Biochemist: The target is the propionyl-CoA carboxylase regulator from Mycobacteriaceae, with this sequence: MRNTRREWDRTVTIDENAIQMRLGANIKACREKLGLAQTTLGERSGIHRTYINQLENGHKNLTVVVLSRLADALGTTPSALTKGILNEEPQDSDTDATG

The starting minibinder is: HRYFEYLDLFRARLDEARPELSEEDARNFEILYYLLASYAERAAERAERGEATEEEREALYREFLVAFPLIFRDFRSTVEEARRRH

Structure prediction before any mutation:
């Protein structure tokens, strides 16, 4: 059986910086919609406020454990937080514009 | 290892459910699967290199057990809702 990460890499182009920025933006948007301060999110999730600030600004790699804790603390789901992180635009189209 | 049994279960269920999921939902759970698999692989590599004590290995596994049920429940709920619409 092939390694699942290798199969995924073959079918999806990953820009890790863009993913980090988009995940951070999704977390920030969710937190702000609830009116929560970063310190309050930190208390709920068990994650230091400084780390949350760095995550929201795309300065830290988000682990799946941290993502799951933040989803739980925000009253949302992991899939809701990953929505749209592989796309730069709302369209569901490939990024290859050449014909 | 115990990580990979969970990952194999999730992989199999995701592949089975893929035709019933929207492209966006399938993509989101592929990302979450990738993140779970990456975590498990890094933890296993540290153990092989002797960079993690038995206590650290158990702590890493406990953290995985926080993340996996949340993600898998999210997945199962999404599939169940998709099936109700059809």
């Amino acid at each position: 059986m092939r390694n699942t990460r290798r199969e995924w890499d073959r079918t999806v182009t990953i820009d890790e910086n863009a993913i980090q920025m988009r995940l951070g933006a999704n977390i920030k948007a969710c937190r702000e919609k609830l009116g929560l301060a970063q310190t309050t999110l930190g208390e709920r999730s068990g994650i230091h406020r400084t780390y949350i600030n760095q995550l929201e600004n795309g300065h830290k790699n988000l682990t799946v454990v941290v993502l799951s804790r933040l989803a739980d603390a925000l009253g949302t789901t992991p899939s809701a937080l990953t929505k749209g992180i592989l796309n730069e635009e709302p369209q569901d189209s490939d990024t290859d514009a050449t014909g | 290892h115990r990580y990979f049994e969970y990952l194999d279960l999730f992989r199999a269920r995701l592949d089975e459910a893929r035709p019933e999921l929207s492209e966006e939902d399938a993509r989101n759970f592929e990302i979450l699967y990738y993140l779970l698999a990456s975590y498990a692989e890094r933890a296993a590599e540290r153990a092989e290199r002797g960079e993690a004590t038995e206590e650290e290995r158990e702590a890493l596994y406990r953290e995985f057990l926080v993340a996996f049920p949340l993600i898998f429940r999210d997945f199962r709920s999404t599939v169940e809702e998709a099936r109700r619409r059809h």

Structural biologist: Every structure and change in binding here is a computer prediction, with nothing measured.

Biochemist: Round one mutates the binder with E23S and D74W. What do those residues touch beforehand?

Structural biologist: E23 has no stable partner. D74, on helix 3, lies against target T77 and P78 and hydrogen-bonds to target S79, including its backbone. Predicted affinity decreases sharply, and the variant cannot be placed reliably. Tryptophan probably crowds the site and cannot replace the carboxylate's hydrogen bonds, though E23S could contribute.

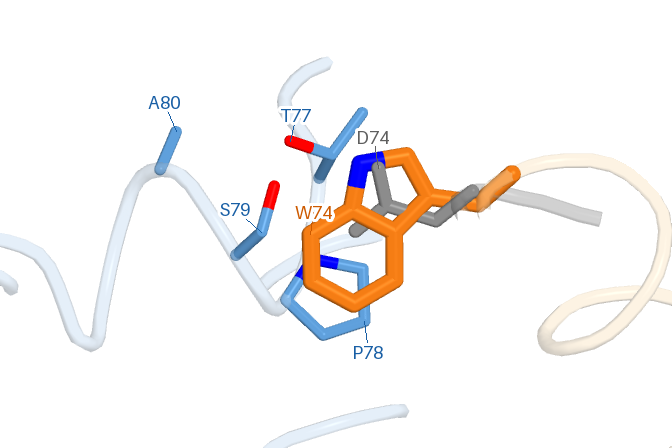
D74W near target T77, P78 and S79, overlaid on the earlier pose, with the old side chain gray, the new one orange and target residues blue. Only one of the repeated predictions is pictured each time, with dashes for its possible hydrogen bonds; the text follows the consensus of the predictions, so the two can differ.

Biochemist: What about R11G on helix 1, with E23R and R27L on helix 2?

Structural biologist: Of these, only R27 has steady contact, with target L86. The variant is a better predicted binder and becomes the working design. R23 forms a salt bridge with target E88, L27 grazes target L86 and E88, and G11's backbone hydrogen-bonds to target R6. Binder F4 now meets target T4, while binder D8 and D15 pair with target R2 and R6. Removing R11 may let that positively charged stretch approach, but the credit is shared.

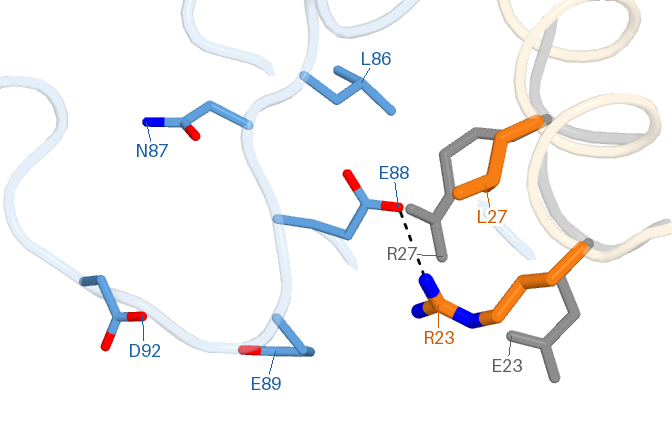
R27L and E23R beside target L86, N87 and E88.

Biochemist: Next, L32Y and E63M?

Structural biologist: L32, on helix 2, sits against target P78, S79 and T82. E63, on helix 3, touches target V65 and pairs with target R69. The mutations are expected to hurt badly, and no dependable complex emerges. Tyrosine may be too bulky for leucine's space, and methionine also gives up the salt bridge.

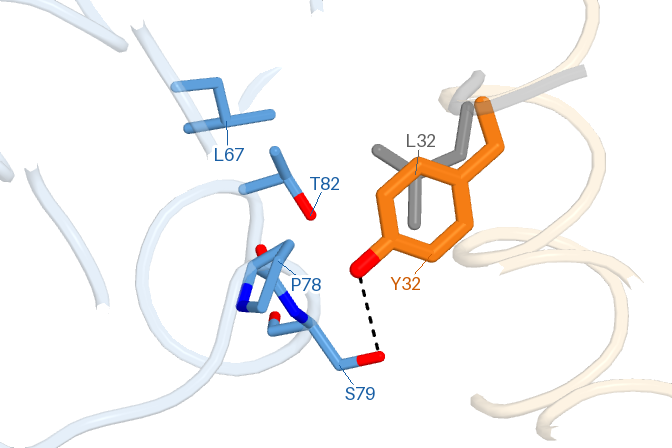
L32Y among target L67, P78, S79 and T82.

Biochemist: And L14Q with L32Q?

Structural biologist: L14 rests against target R6, and L32 occupies the same site. This is a much poorer predicted binder, with its placement uncertain. Glutamine is near leucine's size, so burying a polar amide may be the cost, at either position.

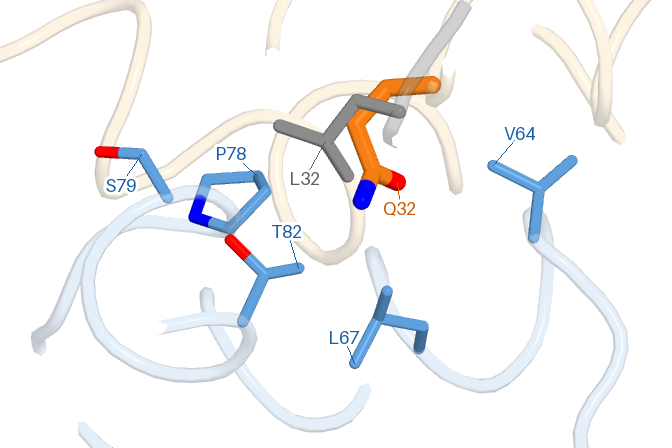
L32Q overlaid on the earlier pose, near target P78, S79 and T82.

Biochemist: How do D8G, L32V and F64Y fare?

Structural biologist: D8 pairs with target R2, L32 meets target P78, S79 and T82, and F64 brushes target V65. The variant is far inferior by the score. G8 loses its partner and V32 only skims its site. Despite gains, including binder Y64 against target T63, binder L35 and Y39 leave target V64, and Y39 also leaves target V65. Valine may be too short, and the hydrophobic contacts appear to loosen.

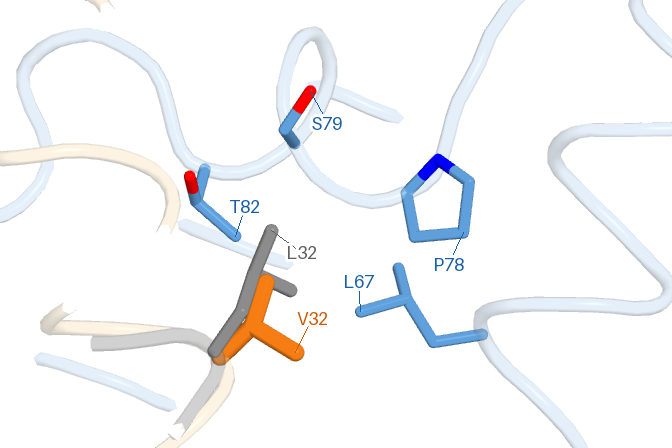
L32V beside target L67, P78, S79 and T82.

Biochemist: What happens with I31L and E63D?

Structural biologist: I31, on helix 2, touches target W8, I85 and L86, while E63 meets target V65 and R69. Predicted affinity increases, and both mutations enter the working design. L31 trades target W8 for I19 and T82, keeping I85 and L86. D63 preserves its contacts, and binder N28 gains a hydrogen bond to target S79's backbone. Leucine's branching may suit this hydrophobic cluster better, although neither mutation appears alone.

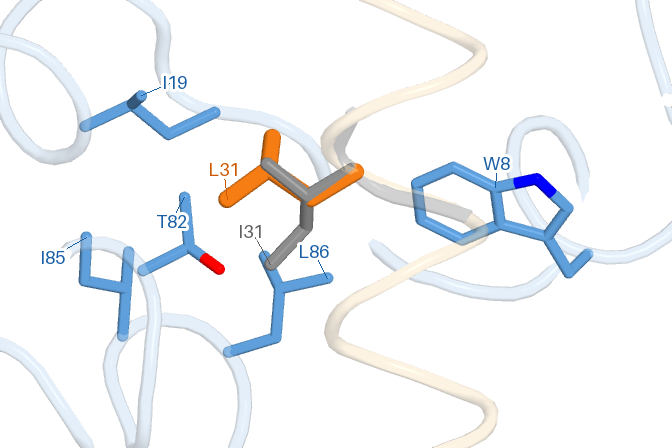
I31L among target W8, I19, T82, I85 and L86.

Biochemist: Then D8E and A37R?

Structural biologist: D8 has its salt bridge with target R2, and A37, on helix 2, touches target T4. Predicted affinity is essentially unchanged, so the working design stays. E8 loses the bridge. R37 pairs with target D9 but presses against the similarly charged target R5, and binder E41 loses a hydrogen bond to target T4. Gains and losses plausibly cancel.

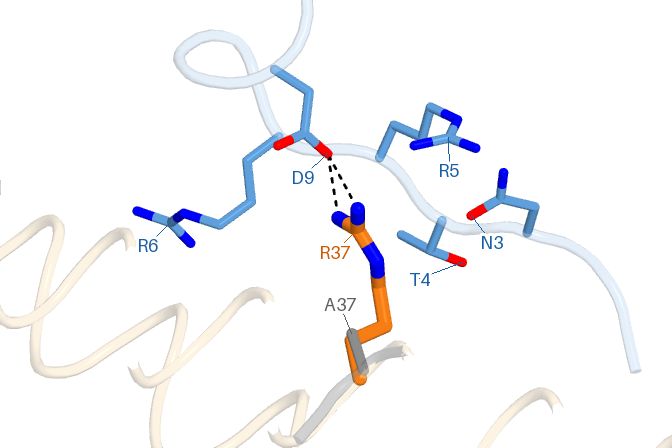
A37R near target T4, R5 and D9.

Biochemist: What do D15R and L32F do?

Structural biologist: D15 pairs with target R6, and L32 still lies against target P78, S79 and T82. A large decrease in affinity is predicted, without a trustworthy binding arrangement. R15 would face another positive charge, and phenylalanine, like tyrosine, may overfill position 32.

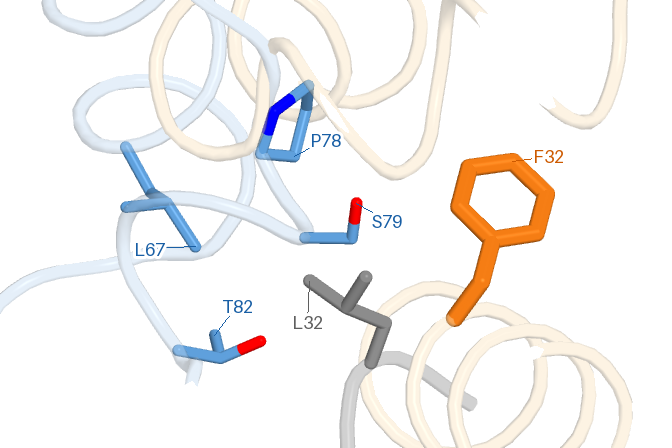
L32F overlaid on the earlier pose, near target P78, S79 and T82.

Biochemist: Suppose we take D15N, R18A and D63K.

Structural biologist: D15 pairs with target R6, while R18 sits near that same positive charge. D63 touches target V65 and pairs with target R69. The variant is about level by the score and is not adopted. N15 hydrogen-bonds to target R6, A18 has no partner, and K63 keeps only target V65. Both salt bridges seem dispensable here, though relieving R18's repulsion may mask their loss.

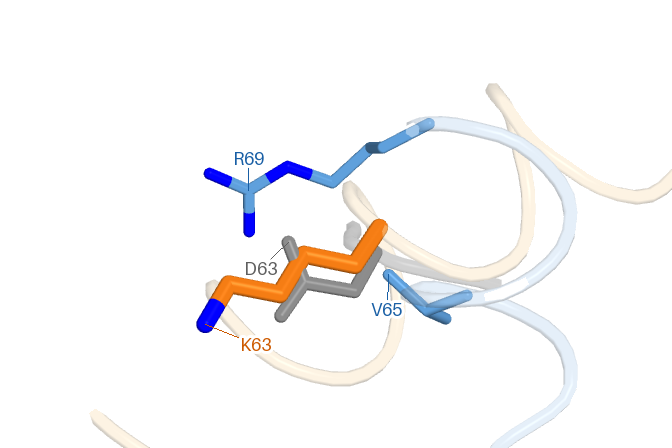
D63K beside target V65 and R69.

Biochemist: And N28A with L70F?

Structural biologist: N28, on helix 2, touches target T82 and hydrogen-bonds to target S79's backbone. L70, on helix 3, just reaches target S68. The pair is expected to help, and both join the working design. A28 nestles against target S79 and T82, with its backbone hydrogen-bonding to T82. F70 spreads across target S68, A71, D72 and P78, and binder D25 gains a salt bridge with target K83. A small residue may allow a closer approach while the ring covers unused surface.

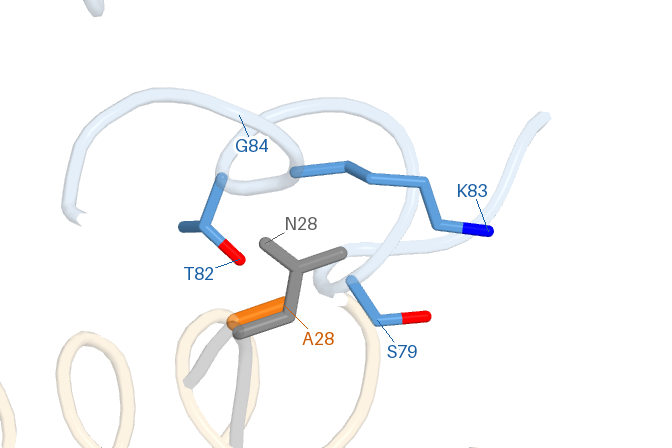
N28A beside target S79, T82 and K83.

Biochemist: Now L7Y and A28R?

Structural biologist: L7, on helix 1, grazes target T4, and A28 lies against target S79 and T82. The result is a far poorer predicted binder with no convincing placement. Arginine probably cannot fit where alanine sits so close, though tyrosine's effect cannot be separated.

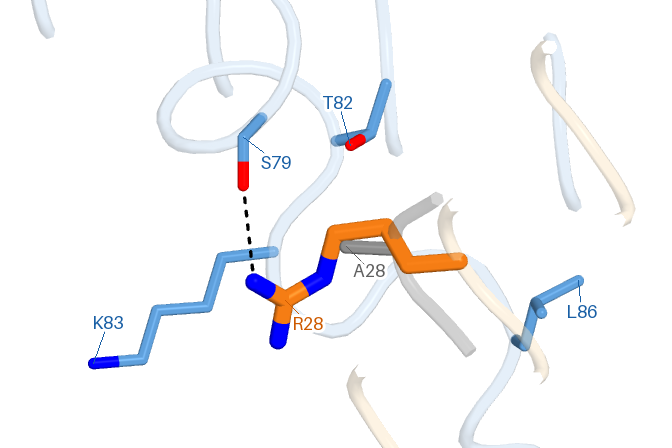
A28R near target S79, T82, K83 and L86.

Biochemist: What about D15A, E30A and Y33D?

Structural biologist: All three original residues meet target R6, D15 and E30 through salt bridges. E30, on helix 2, also touches and hydrogen-bonds to target W8. Predicted affinity decreases greatly, leaving the binding mode unresolved. Dismantling so much of the site around target R6 likely costs more than the new aspartate can repay.

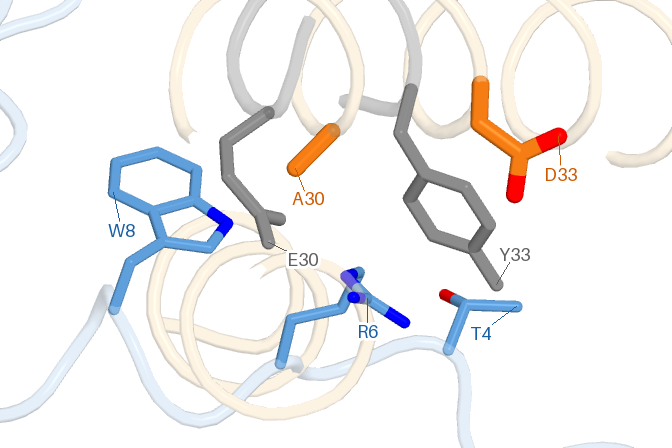
E30A and Y33D overlaid on the earlier pose, near target T4, R6 and W8.

Biochemist: And G11Y with E30L?

Structural biologist: G11 lightly touches target R6, and E30 holds target R6 and W8. This variant is markedly inferior by the score and has no reliable docking position. Leucine cannot supply E30's polar bonds, and tyrosine may obstruct the space glycine leaves.

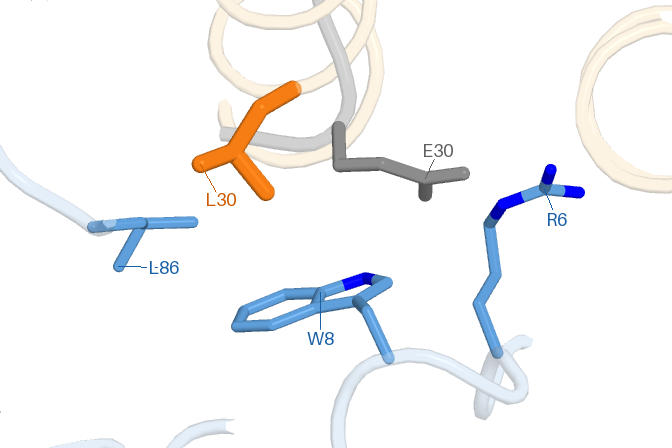
E30L overlaid on the earlier pose, near target R6, W8 and L86.

Biochemist: How about L14Q and A37K?

Structural biologist: L14 now only brushes target R6, and A37 touches target T4. These are expected to hurt substantially, and the modelled complex is unreliable. The contacts don't explain it well, since arginine at 37 was tolerated earlier. L14Q has appeared in another poor variant, so it may matter, perhaps through the binder's own packing.

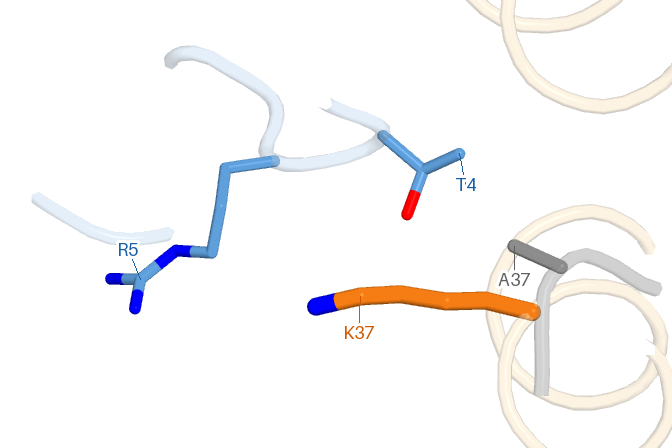
A37K overlaid on the earlier pose, beside target T4 and R5.

Biochemist: Next come G11R, Y33E and Y34N.

Structural biologist: G11 grazes target R6 and Y33 rests against it. Y34, on helix 2, touches target W8 and hydrogen-bonds to target E16. Predicted affinity decreases steeply. The binder shifts, R11 and E33 have no stable partners, and N34 retains only target W8. Binder D8 and D15 lose their salt bridges. Removing two rings while restoring a positive charge probably unsettles the target's N-terminal stretch.

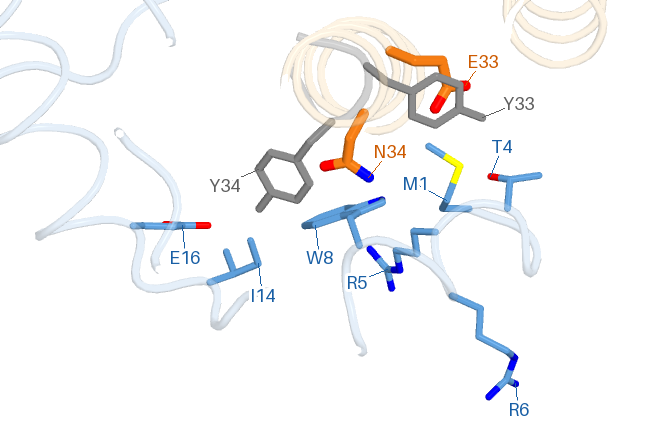
Y34N and Y33E near target R6, W8 and E16.

Biochemist: What follows from F4Y, L27E and E30Q?

Structural biologist: F4 touches target R2 and T4, L27 meets target L86 and N87, and E30 binds target R6 and W8. This is a considerably poorer predicted binder, with no well-defined complex. Glutamine keeps E30's shape without its charge, suggesting that the salt bridge matters, but placing glutamate beside target L86 could also be costly.

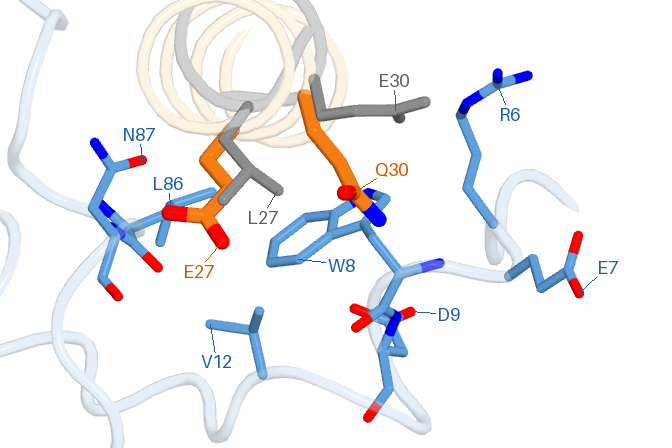
L27E and E30Q overlaid on the earlier pose, near target R6, W8, L86 and N87.

Biochemist: And E48L with D74L?

Structural biologist: E48, on helix 2, skims target M1. D74 touches target T77 and P78 and hydrogen-bonds to target S79. The pair is expected to hurt heavily, and placement is again uncertain. Leucine is much smaller than tryptophan, so lost hydrogen bonding at 74 is the likelier common explanation.

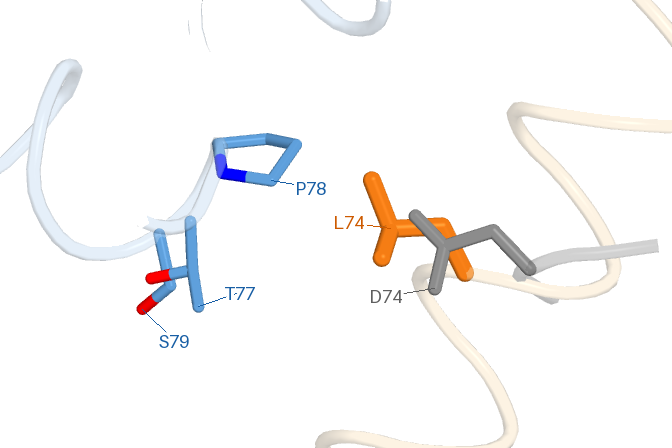
D74L beside target T77, P78 and S79.

Biochemist: What about R23T, F29M and Y34F?

Structural biologist: R23 now grazes target N87, F29 rests on target S79, and Y34 touches target W8 and hydrogen-bonds to target E16. By the score, the variant is much inferior. T23 has no partner and M29 only brushes target S79. F34 touches target I14 and E16 without the hydrogen bond, and binder A28 leaves target T82. The missing hydroxyl and reduced packing may together unseat helix 2.

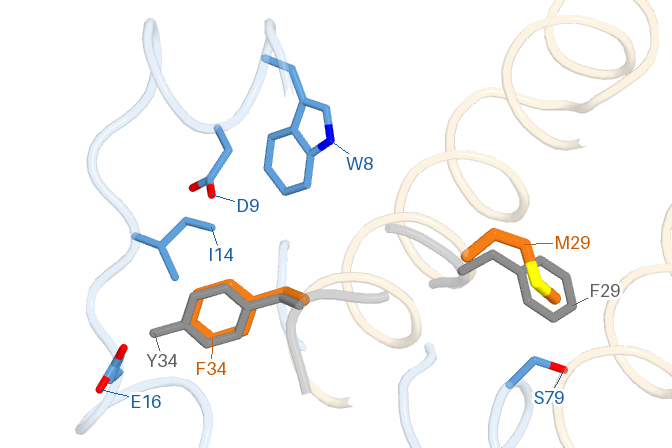
Y34F and F29M near target W8, I14, E16 and S79.

Biochemist: And R18E with L35E?

Structural biologist: R18 has no steady partner, while L35, on helix 2, lies against target V64. Predicted affinity decreases by a wide margin, and no credible complex forms. Burying a carboxylate against valine is the likely penalty, though R18E may contribute.

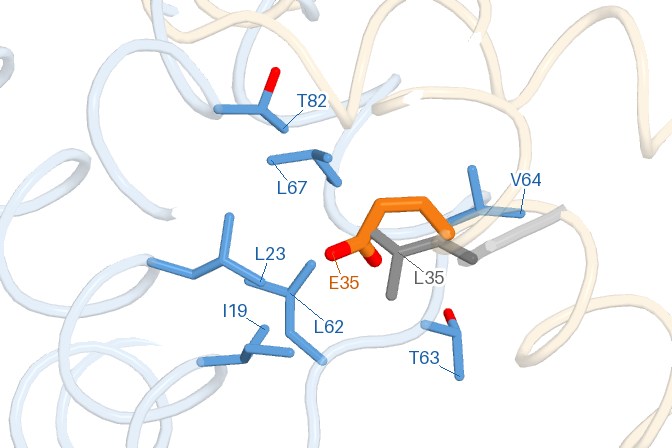
L35E overlaid on the earlier pose, near target I19, L23, V64 and L67.

Biochemist: Which design comes out best overall?

Structural biologist: The working design from round ten, carrying R11G, E23R, R27L, N28A, I31L, E63D and L70F. It is a far better predicted binder than the start, with a confidently modelled interface. Its sequence is: HRYFEYLDLFGARLDEARPELSREDALAFELLYYLLASYAERAAERAERGEATEEEREALYRDFLVAFPFIFRDFRSTVEEARRRH

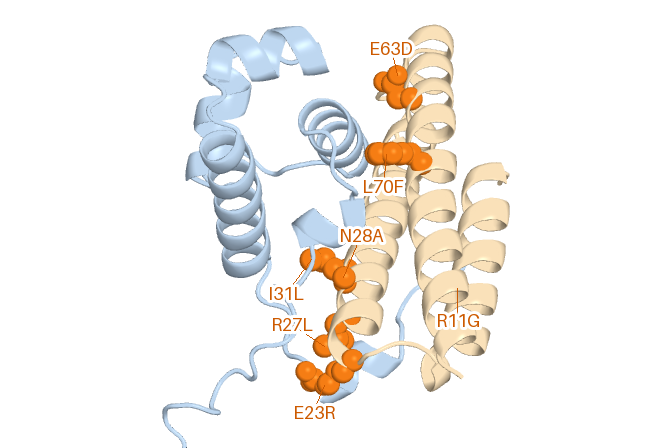
The final complex, with the target pale blue, the binder pale orange and side chains that differ from the start as orange spheres.

Biochemist: So what does this target want from a binder?

Structural biologist: The predictions favor a closely fitted hydrophobic face on helix 2: leucine at 31 against target I19, T82, I85 and L86, leucine at 32 against target P78, S79 and T82, and L35, L36 and Y39 over target V64. They favor a small residue at 28 and, on helix 3, phenylalanine at 70, with aspartate at 74 hydrogen-bonding to target S79.

Toward the target's N-terminus, they favor glutamate at 30 for target R6 and W8, tyrosines at 33 and 34, glycine at 11, and a hydrogen-bond acceptor at 15. The charge at 63 looks more negotiable.

They disfavor resizing L32, making 32 or 35 polar, adding bulk at 11 or 28, and removing the carboxylates at 30 and 74. Because the mutations always come in groups, each single-position preference remains an inference.